Substitutions in a minibinder against a DUF6841 protein from Nocardia terpenica

The surface covered by the binder, on a DUF6841 domain-containing protein from Nocardia terpenica, ran along a helix and across the strands and loops beside it. It mixed small nonpolar patches with many charged side chains. All structures and binding effects described here were predicted by a model, and none was measured in an experiment.

Target sequence: MVNKTMAKPGVRGKVDIGPTIPRFVSIADEVSDWYTRYSQVFIDEVTCAEPNPESLLDYYAIPMWMVTPARTLVADEPQKMFDVINEEFRRMLATGYASAHDEDRVVRVLDERSVIIEATWVRYDRAGEEIERNRSQSTVVRTDKGWRIAIMSNVELD

Starting binder: MSEKVKRKMKRAKAMLDLVIELIENADDDDDDFFIEQLLYYFKKYLKRNLSPSDQIIFFAMLQ

Backbone model:
Amino acid sequence: MVNKTMAKPGVRGKVDIGPTIPRFVSIADEVSDWYTRYSQVFIDEVTCAEPNPESLLDYYAIPMWMVTPARTLVADEPQKMFDVINEEFRRMLATGYASAHDEDRVVRVLDERSVIIEATWVRYDRAGEEIERNRSQSTVVRTDKGWRIAIMSNVELD
Amino acid sequence: MSEKVKRKMKRAKAMLDLVIELIENADDDDDDFFIEQLLYYFKKYLKRNLSPSDQIIFFAMLQ
Repeated sequence: MVNKTMAKPGVRGKVDIGPTIPRFVSIADEVSDWYTRYSQVFIDEVTCAEPNPESLLDYYAIPMWMVTPARTLVADEPQKMFDVINEEFRRMLATGYASAHDEDRVVRVLDERSVIIEATWVRYDRAGEEIERNRSQSTVVRTDKGWRIAIMSNVELD
Repeated sequence: MSEKVKRKMKRAKAMLDLVIELIENADDDDDDFFIEQLLYYFKKYLKRNLSPSDQIIFFAMLQ
């Protein structure tokens, strides 16, 4: 990283590191920084001329559990994870998606190898008009290859 | 109808067209997940972005 403060200052909200044991503060910061990198890769990929889920595969565990109000899907191999990401890209592009940022991020360290991140994603079209807002909760786990999202679920907004 | 409402209806139509495409190409349980997920976001979009009367107009215009 060339400059740790080069993240978008104008969109940077307060990160709420939830109740945590003092020795976990560095883990919370590490995973929060990791999540920012993941989010930027996701945004850059979905908005490029030919989006390719391949660049995002290293951010997810295999198996990865997606839980929605209607159904649970388990991506238990790389090709299935690829397909999950691709369908998310198709959905976002169908709405005219052009940019996004997260807000109200909460980071909760469960232990040295498990972290819960919850954030609200706000998505905009080319005219700057908000097109959707969705809050998600991710369980992020430490693996031999780094941090990976293992569970993702929706959080209902008021 | 205002231009803002027209844009919202066009976006809703694009989401619905994608739902229909997924249903027409559905093969297995994973496709069901994708269809249900897109329907969830489509319904959420309608509720957040179109008044009840505009939702009625939207569905009437699909005929």

Below, residues numbered up to 63 belong to the binder, and higher numbers to the target. In the binder's first helix, R7, R11 and E21 formed salt bridges with E129, D125 and R90, while M15 and L18 rested on T95 and R90. In the second, F33 lay across the target strands, F34 and Y41 met the target helix, and D30 and E36 paired with K80 and R71. Each trial was made from, and compared with, the best design so far, called the reference.

Trial 1, D32E/Y41V, gave a large predicted loss. Y41 had packed against R91, whereas D32 had only grazed R71. The variant could not be placed reliably on the target, so its contacts were unknown. A short valine may have failed to reach R91, although the two substitutions were not separated.

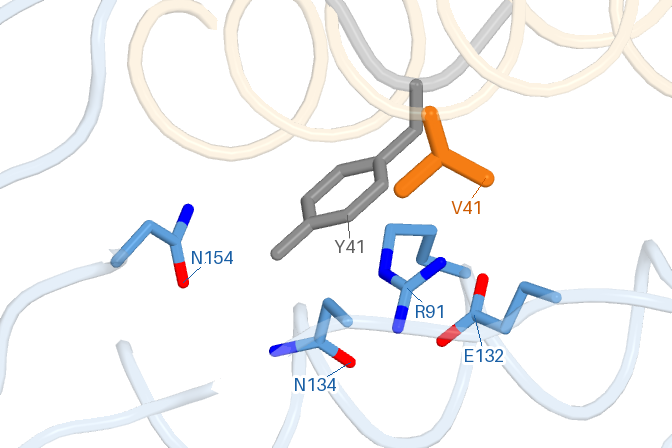
Y41V beside target R91, E132, N134 and N154, with the old side chain gray, the new one orange and target residues blue, as in the other close-ups. These views use one predicted model apiece and draw its polar contacts as dashes; the text follows the consensus of the predictions, so the two can differ.

In trial 2, E36D/Y41K left predicted binding about the same, and the reference stood. The shorter D36 kept the salt bridge to R71. K41 still packed on R91 and gained a salt bridge to E132, but brought its positive charge near R91 and R123. Attraction and repulsion may have cancelled, and a long side chain seemed able to stand in for the ring.

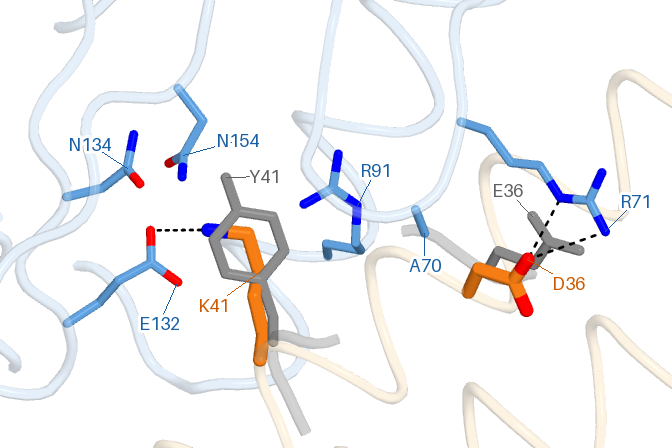
Y41K and E36D with target A70, R71, R91, E132, N134 and N154.

F33N/F34I, in trial 3, was expected to hurt badly. F33 had covered M66, T68, R71, T72 and L73, and F34 had packed on L73, V84 and E87. No dependable pose emerged. Removing both rings probably stripped away much of the buried nonpolar surface.

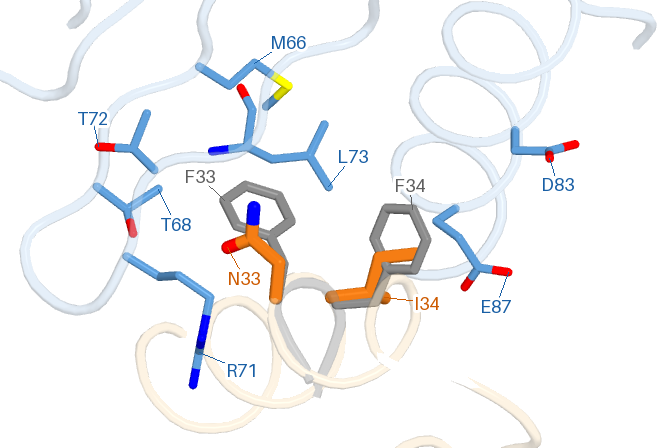
F33N/F34I laid onto the reference pose, with target M66, T68, R71, T72, L73, D83 and E87.

Trial 4 introduced A14F/D30W/F34Y, which made the binder less likely to bind, by the model. A14 had scarcely met A94, and D30 had packed on L73 and paired with K80. All three side chains grew, and tryptophan could not supply the charge of D30. Crowding or the missing salt bridge might have been responsible, but the pose was too uncertain to tell.

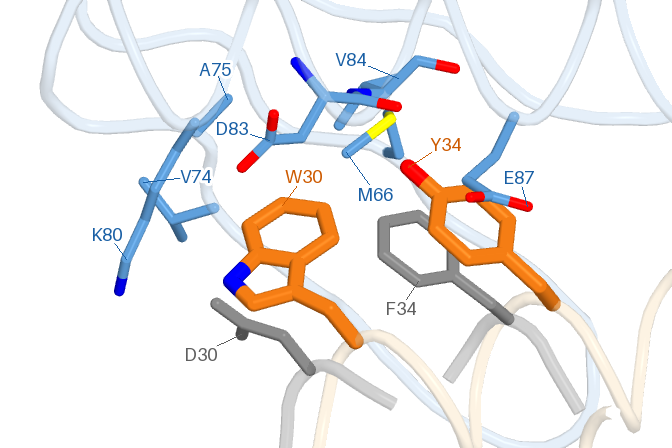
D30W and F34Y with target M66, V74, A75, K80, D83, V84 and E87.

R11K/F33Q produced a predicted loss in trial 5, again without a settled pose. R11 had packed on T95 and I131, hydrogen-bonded to the T95 backbone and paired with D125. Lysine retained the charge with fewer hydrogen-bond donors, while glutamine put a polar group where F33 had covered the strands. Either could have mattered.

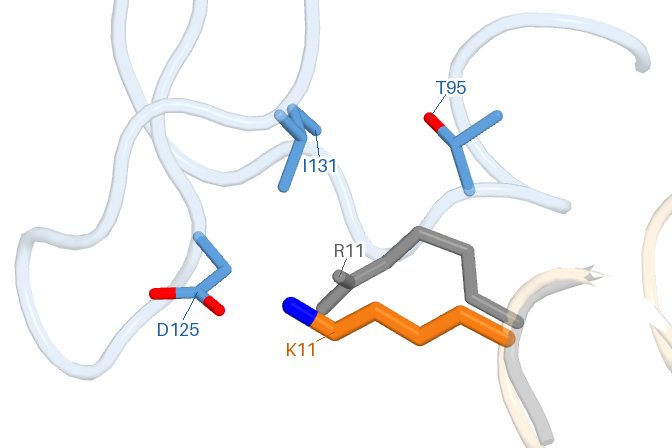
R11K laid onto the reference pose, with target T95, D125 and I131.

With F34R/N49H, trial 6 yielded a predicted gain and became the reference. N49 had only brushed I131, but H49 packed on it and hydrogen-bonded to its backbone. R34 gave up the packing of the phenylalanine and made only faint contact with D83 and V84. Elsewhere, K4 paired with E129, L22 met E87, and R11 packed on D125 instead of I131. The contacts suggested histidine as the likelier contributor, though it was not tested alone.

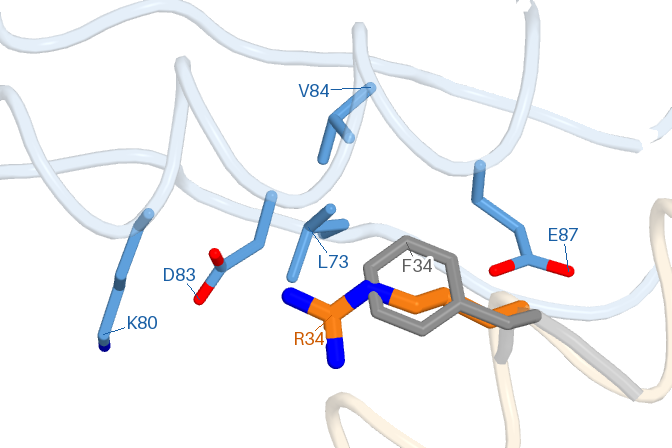
F34R with target L73, K80, D83, V84 and E87.

In trial 7, R11S/Y45F was expected to hurt. S11 still touched T95 and hydrogen-bonded to the backbone of A94 in place of T95, but lost the salt bridge to D125, which K8 took up. Y45 had packed on both T95 and I131, whereas F45 reached only T95. The thinner coverage of this patch may have explained the result.

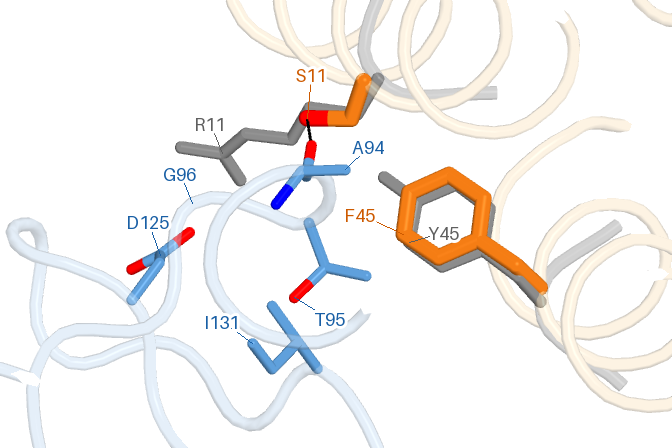
R11S and Y45F with target A94, T95, G96, D125 and I131.

Trial 8 combined R11Y/R34F/Q37N and was more likely to bind, by the model, so all three were carried forward. Y11 exchanged the polar bonds of arginine for packing on T95 and G96, where the absence of a glycine side chain can let a ring lie close. R7 now paired with D125. The restored F34 packed on L73, D83, V84 and E87, while N37, like Q37, barely reached T68. K44 also gained a hydrogen bond to N134, and L22 left E87. Better aromatic packing was a plausible cause, with no single substitution isolated.

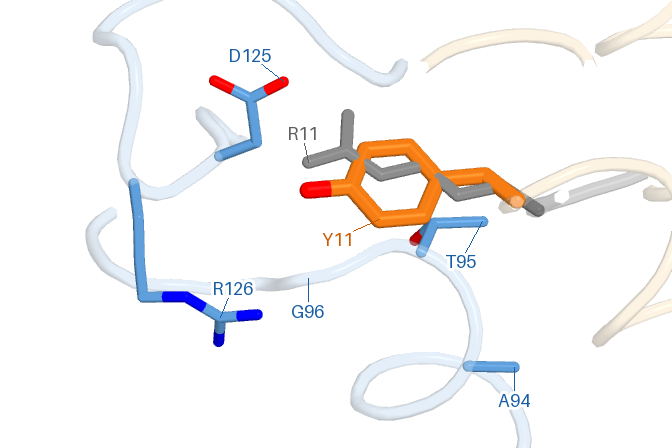
R11Y with target A94, T95, G96, D125 and R126.

A14S/E36D brought a predicted gain in trial 9 and was adopted. S14 packed on A94 as alanine had, and D36 preserved both the packing and the salt bridge at R71. Apart from new packing of K4 on E129, the contacts offered little explanation.

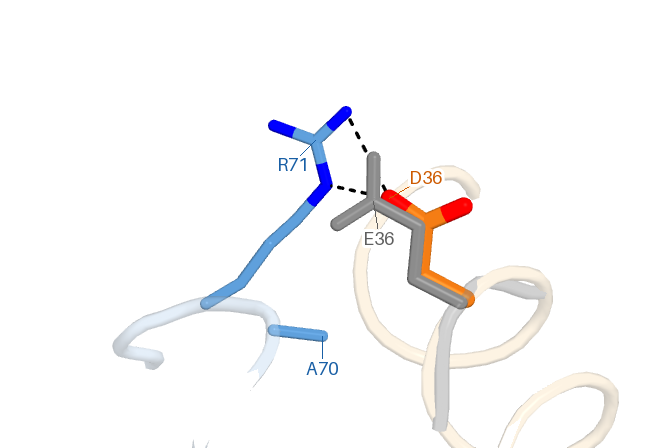
E36D with target A70 and R71.

Trial 10, Y11S/R48K, was much less likely to bind, by the model. Serine removed the ring from T95 and G96. R48 had packed on E130 and formed a salt bridge with it, close to the like charge of R133. Lysine could in principle have kept that bridge, but no reliable pose was available to show it.

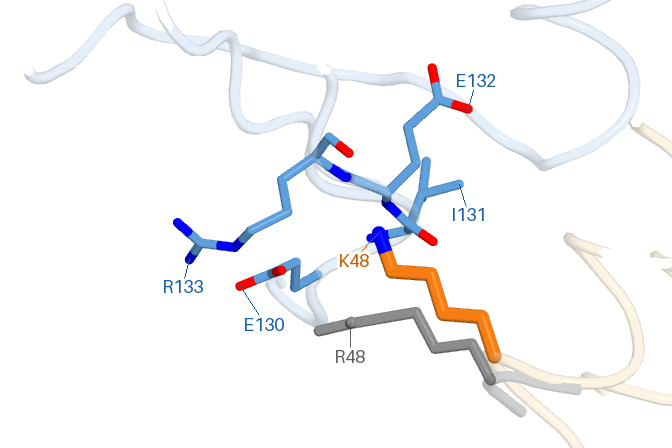
R48K laid onto the reference pose, with target E130, I131, E132 and R133.

For R7A/R48H, in trial 11, the predicted loss was large and the placement uncertain. R7 and R48 had paired with D125 and E130. Alanine has no charge and histidine is mostly neutral, so the binder presumably lost both attachments to this acidic region.

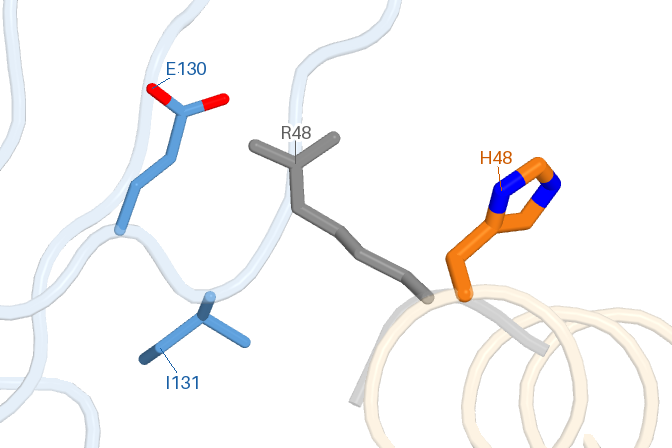
R48H laid onto the reference pose, with target E130 and I131.

Trial 12 tested L18V/F34D/Y40F, which was expected to hurt severely. L18 had packed on R90 and Y40 on P69, and the variant had no well-defined pose. An aspartate in place of F34 would have put negative charge near D83 and E87 while uncovering V84. This was the most obvious mismatch, though the other substitutions may have contributed.

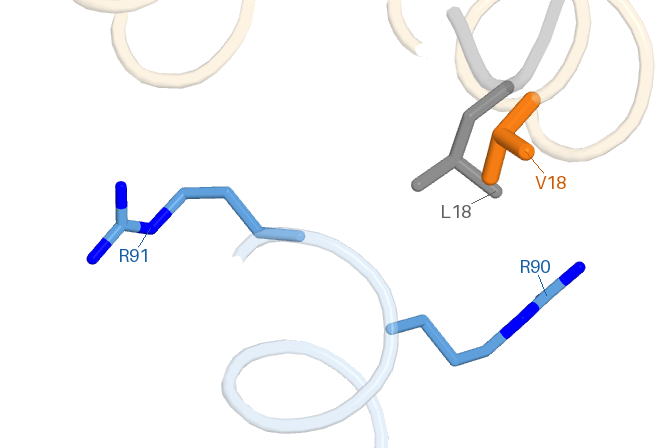
L18V laid onto the reference pose, with target R90 and R91.

D30N/R48L led to a large predicted loss in trial 13. N30 touched K80 but no longer formed a salt bridge with it or packed on L73, and F34 also came off L73. L48 lost E130 altogether and only skimmed I131. Neutralizing a charge pair at each end of the second helix probably loosened its hold.

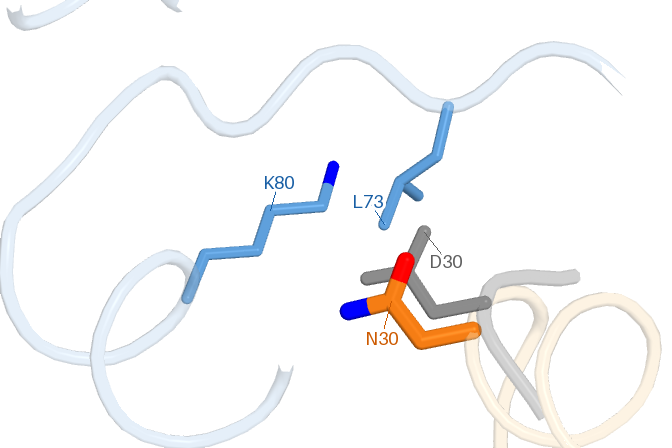
D30N with target L73 and K80.

In trial 14, L38N/R48K was expected to help, and it replaced the reference. K48 kept the salt bridge to E130, added packing on I131 and, unlike arginine, was not close to R133. N38 lost the packing of leucine on R91 and barely met the target. Meanwhile, N37 gained a hydrogen bond to T68 and F34 lost L73. Reduced repulsion may have contributed, but R48K had also been part of the loss in trial 10, so its effect seemed to depend on its partner.

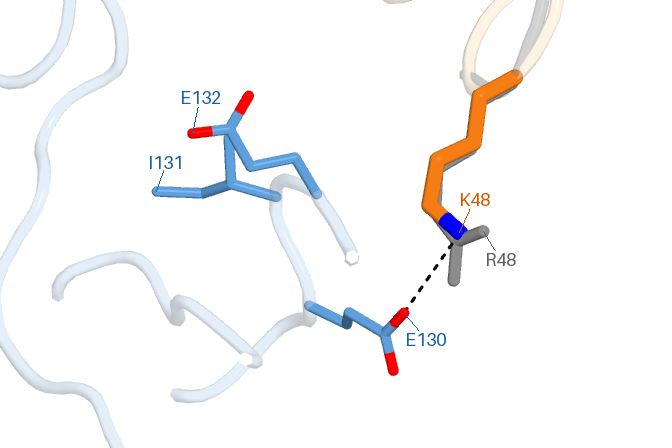
R48K with target E130, I131 and E132.

Trial 15, K10E/Y11S, made no appreciable predicted difference and was not kept. Position 10 had no lasting target contact in either form. S11 lost G96 but packed on T95 and hydrogen-bonded to its backbone. M15 gained A94, while the contacts of R7 with D125, N37 with T68 and Y45 with T95 disappeared. The contacts did not explain why serine was tolerated here, yet the result argued against blaming it alone for trial 10.

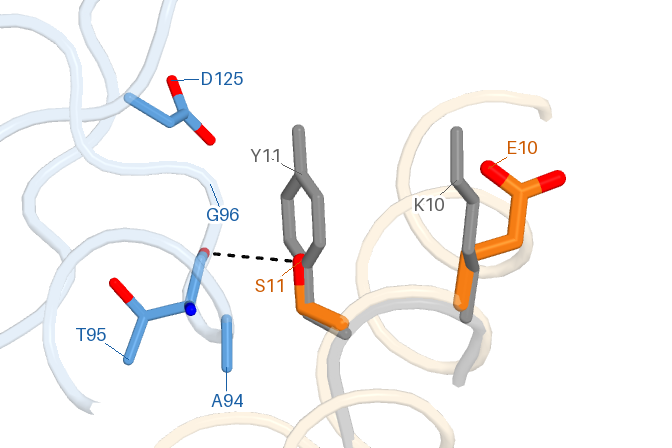
Y11S and K10E with target A94, T95, G96 and D125.

F34Y/K44A, in trial 16, was about as likely to bind as the reference, by the model, and the reference remained. Y34 kept V84 and E87, lost D83 and added a hydrogen bond to the V84 backbone. A44 lacked the hydrogen bond of lysine to N134. M15 again gained A94, and Y45 left T95. The substitutions may have offset each other, or each may have mattered little.

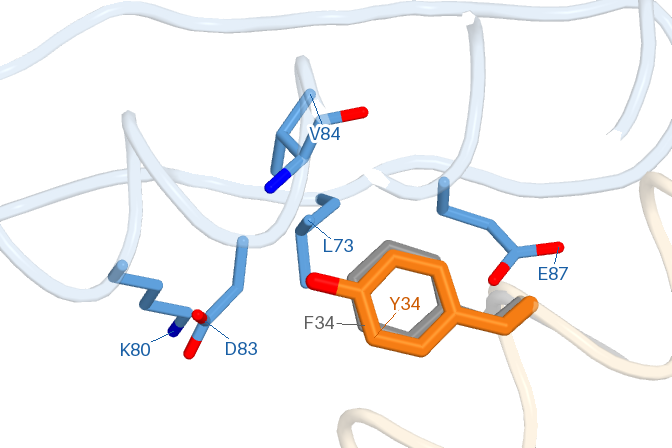
F34Y with target L73, K80, D83, V84 and E87.

Trial 17 made F33W/Y45V, with a predicted loss. W33 covered the same residues as phenylalanine and added a hydrogen bond to the R71 backbone. V45, however, reached neither T95 nor I131. Y11 gained a hydrogen bond to D125, but N37 lost its bond to T68 and K48 its packing on I131. The missing Y45 ring looked the likelier cause, although strain from the larger tryptophan could not be excluded.

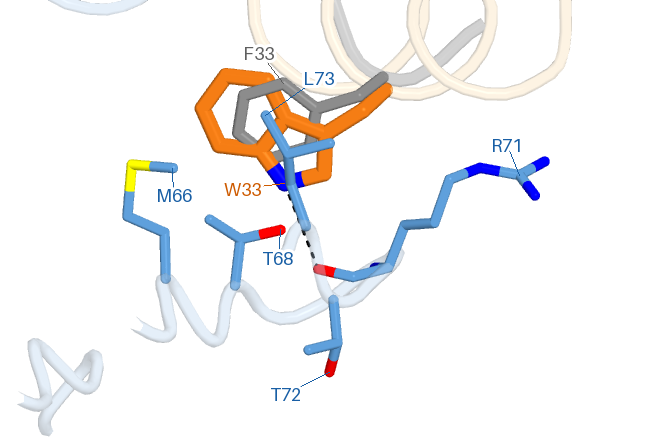
F33W with target M66, T68, R71, T72 and L73.

In trial 18, F33I/F34R made binding far less likely, by the model. I33 retained R71 and L73 but lost M66, T68 and T72. R34 packed only on E87, abandoning D83 and V84. Since arginine at 34 had accompanied a gain while F33 was present, the result suggested that the broad ring at 33 was especially hard to replace.

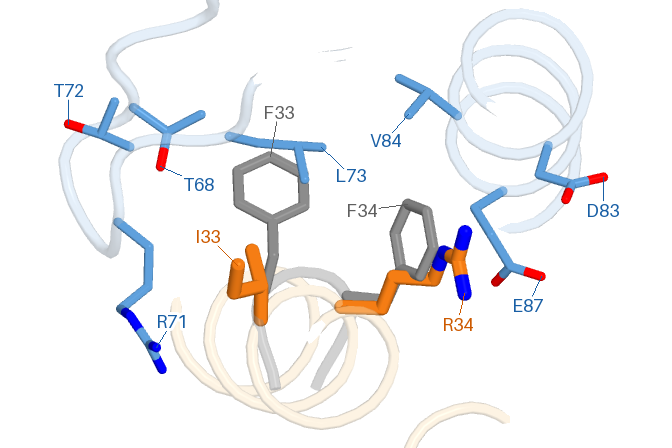
F33I and F34R with target T68, R71, T72, L73, D83, V84 and E87.

Y40L/K44F was expected to hurt in trial 19. Y40 had packed on P69 and K44 had hydrogen-bonded to N134, but neither replacement held a steady contact. Y41 gained E132, while F34 lost D83 and N37 its bond to T68. Because K44A had been tolerated in trial 16, the loss of the ring against proline, or the bulk of F44, was a more plausible cause than the missing lysine.

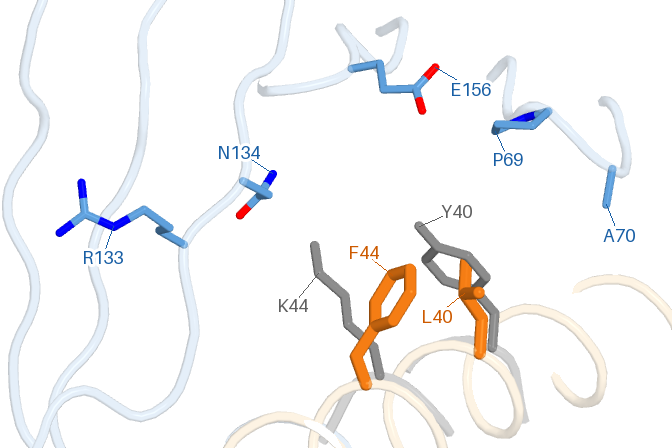
Y40L and K44F with target P69, A70, R133, N134 and E156.

The best design overall came from trial 14. It carried R11Y/A14S/E36D/Q37N/L38N/R48K/N49H relative to the start, with F34 restored. The model placed it confidently on the target and judged it far more likely to bind than the starting design.

Final binder: MSEKVKRKMKYAKSMLDLVIELIENADDDDDDFFIDNNLYYFKKYLKKHLSPSDQIIFFAMLQ

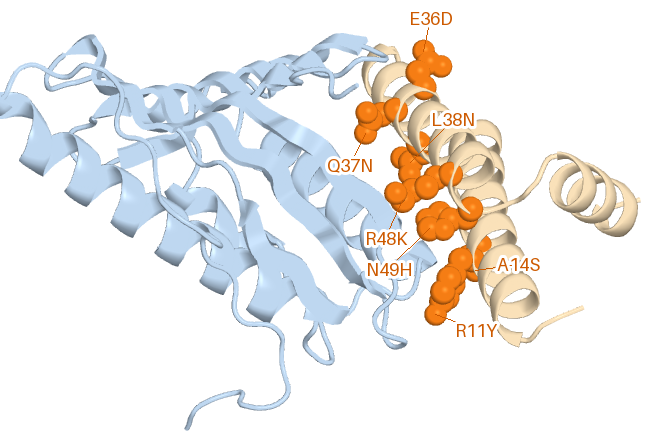
The whole final complex, with the target pale blue, the binder pale orange and side chains that differ from the start shown as orange spheres.

Because every trial changed several residues, the preferences of this target remained inferences. The predictions favored aromatic rings over its exposed patches, above all phenylalanine at binder position 33, across the strands from M66 to L73. They also favored phenylalanine or tyrosine at 34 against V84, and tyrosines at 40 against P69 and at 45 against T95 and I131. Tyrosine suited position 11, although serine was tolerated once, and position 41 appeared to need a side chain long enough to lie along R91.

Around these rings, the predictions favored complementary charges: acids at 30 and 36 for K80 and R71, and long basic side chains at 7 and 48 for D125 and E130. Histidine at 49, bonded to the backbone of E130 and I131, belonged to the same favored arrangement. They disfavored combinations that removed the ring at 33, put valine at 41 or 45, placed an acid at 34 near D83 and E87, or neutralized the charges at 7, 30 and 48.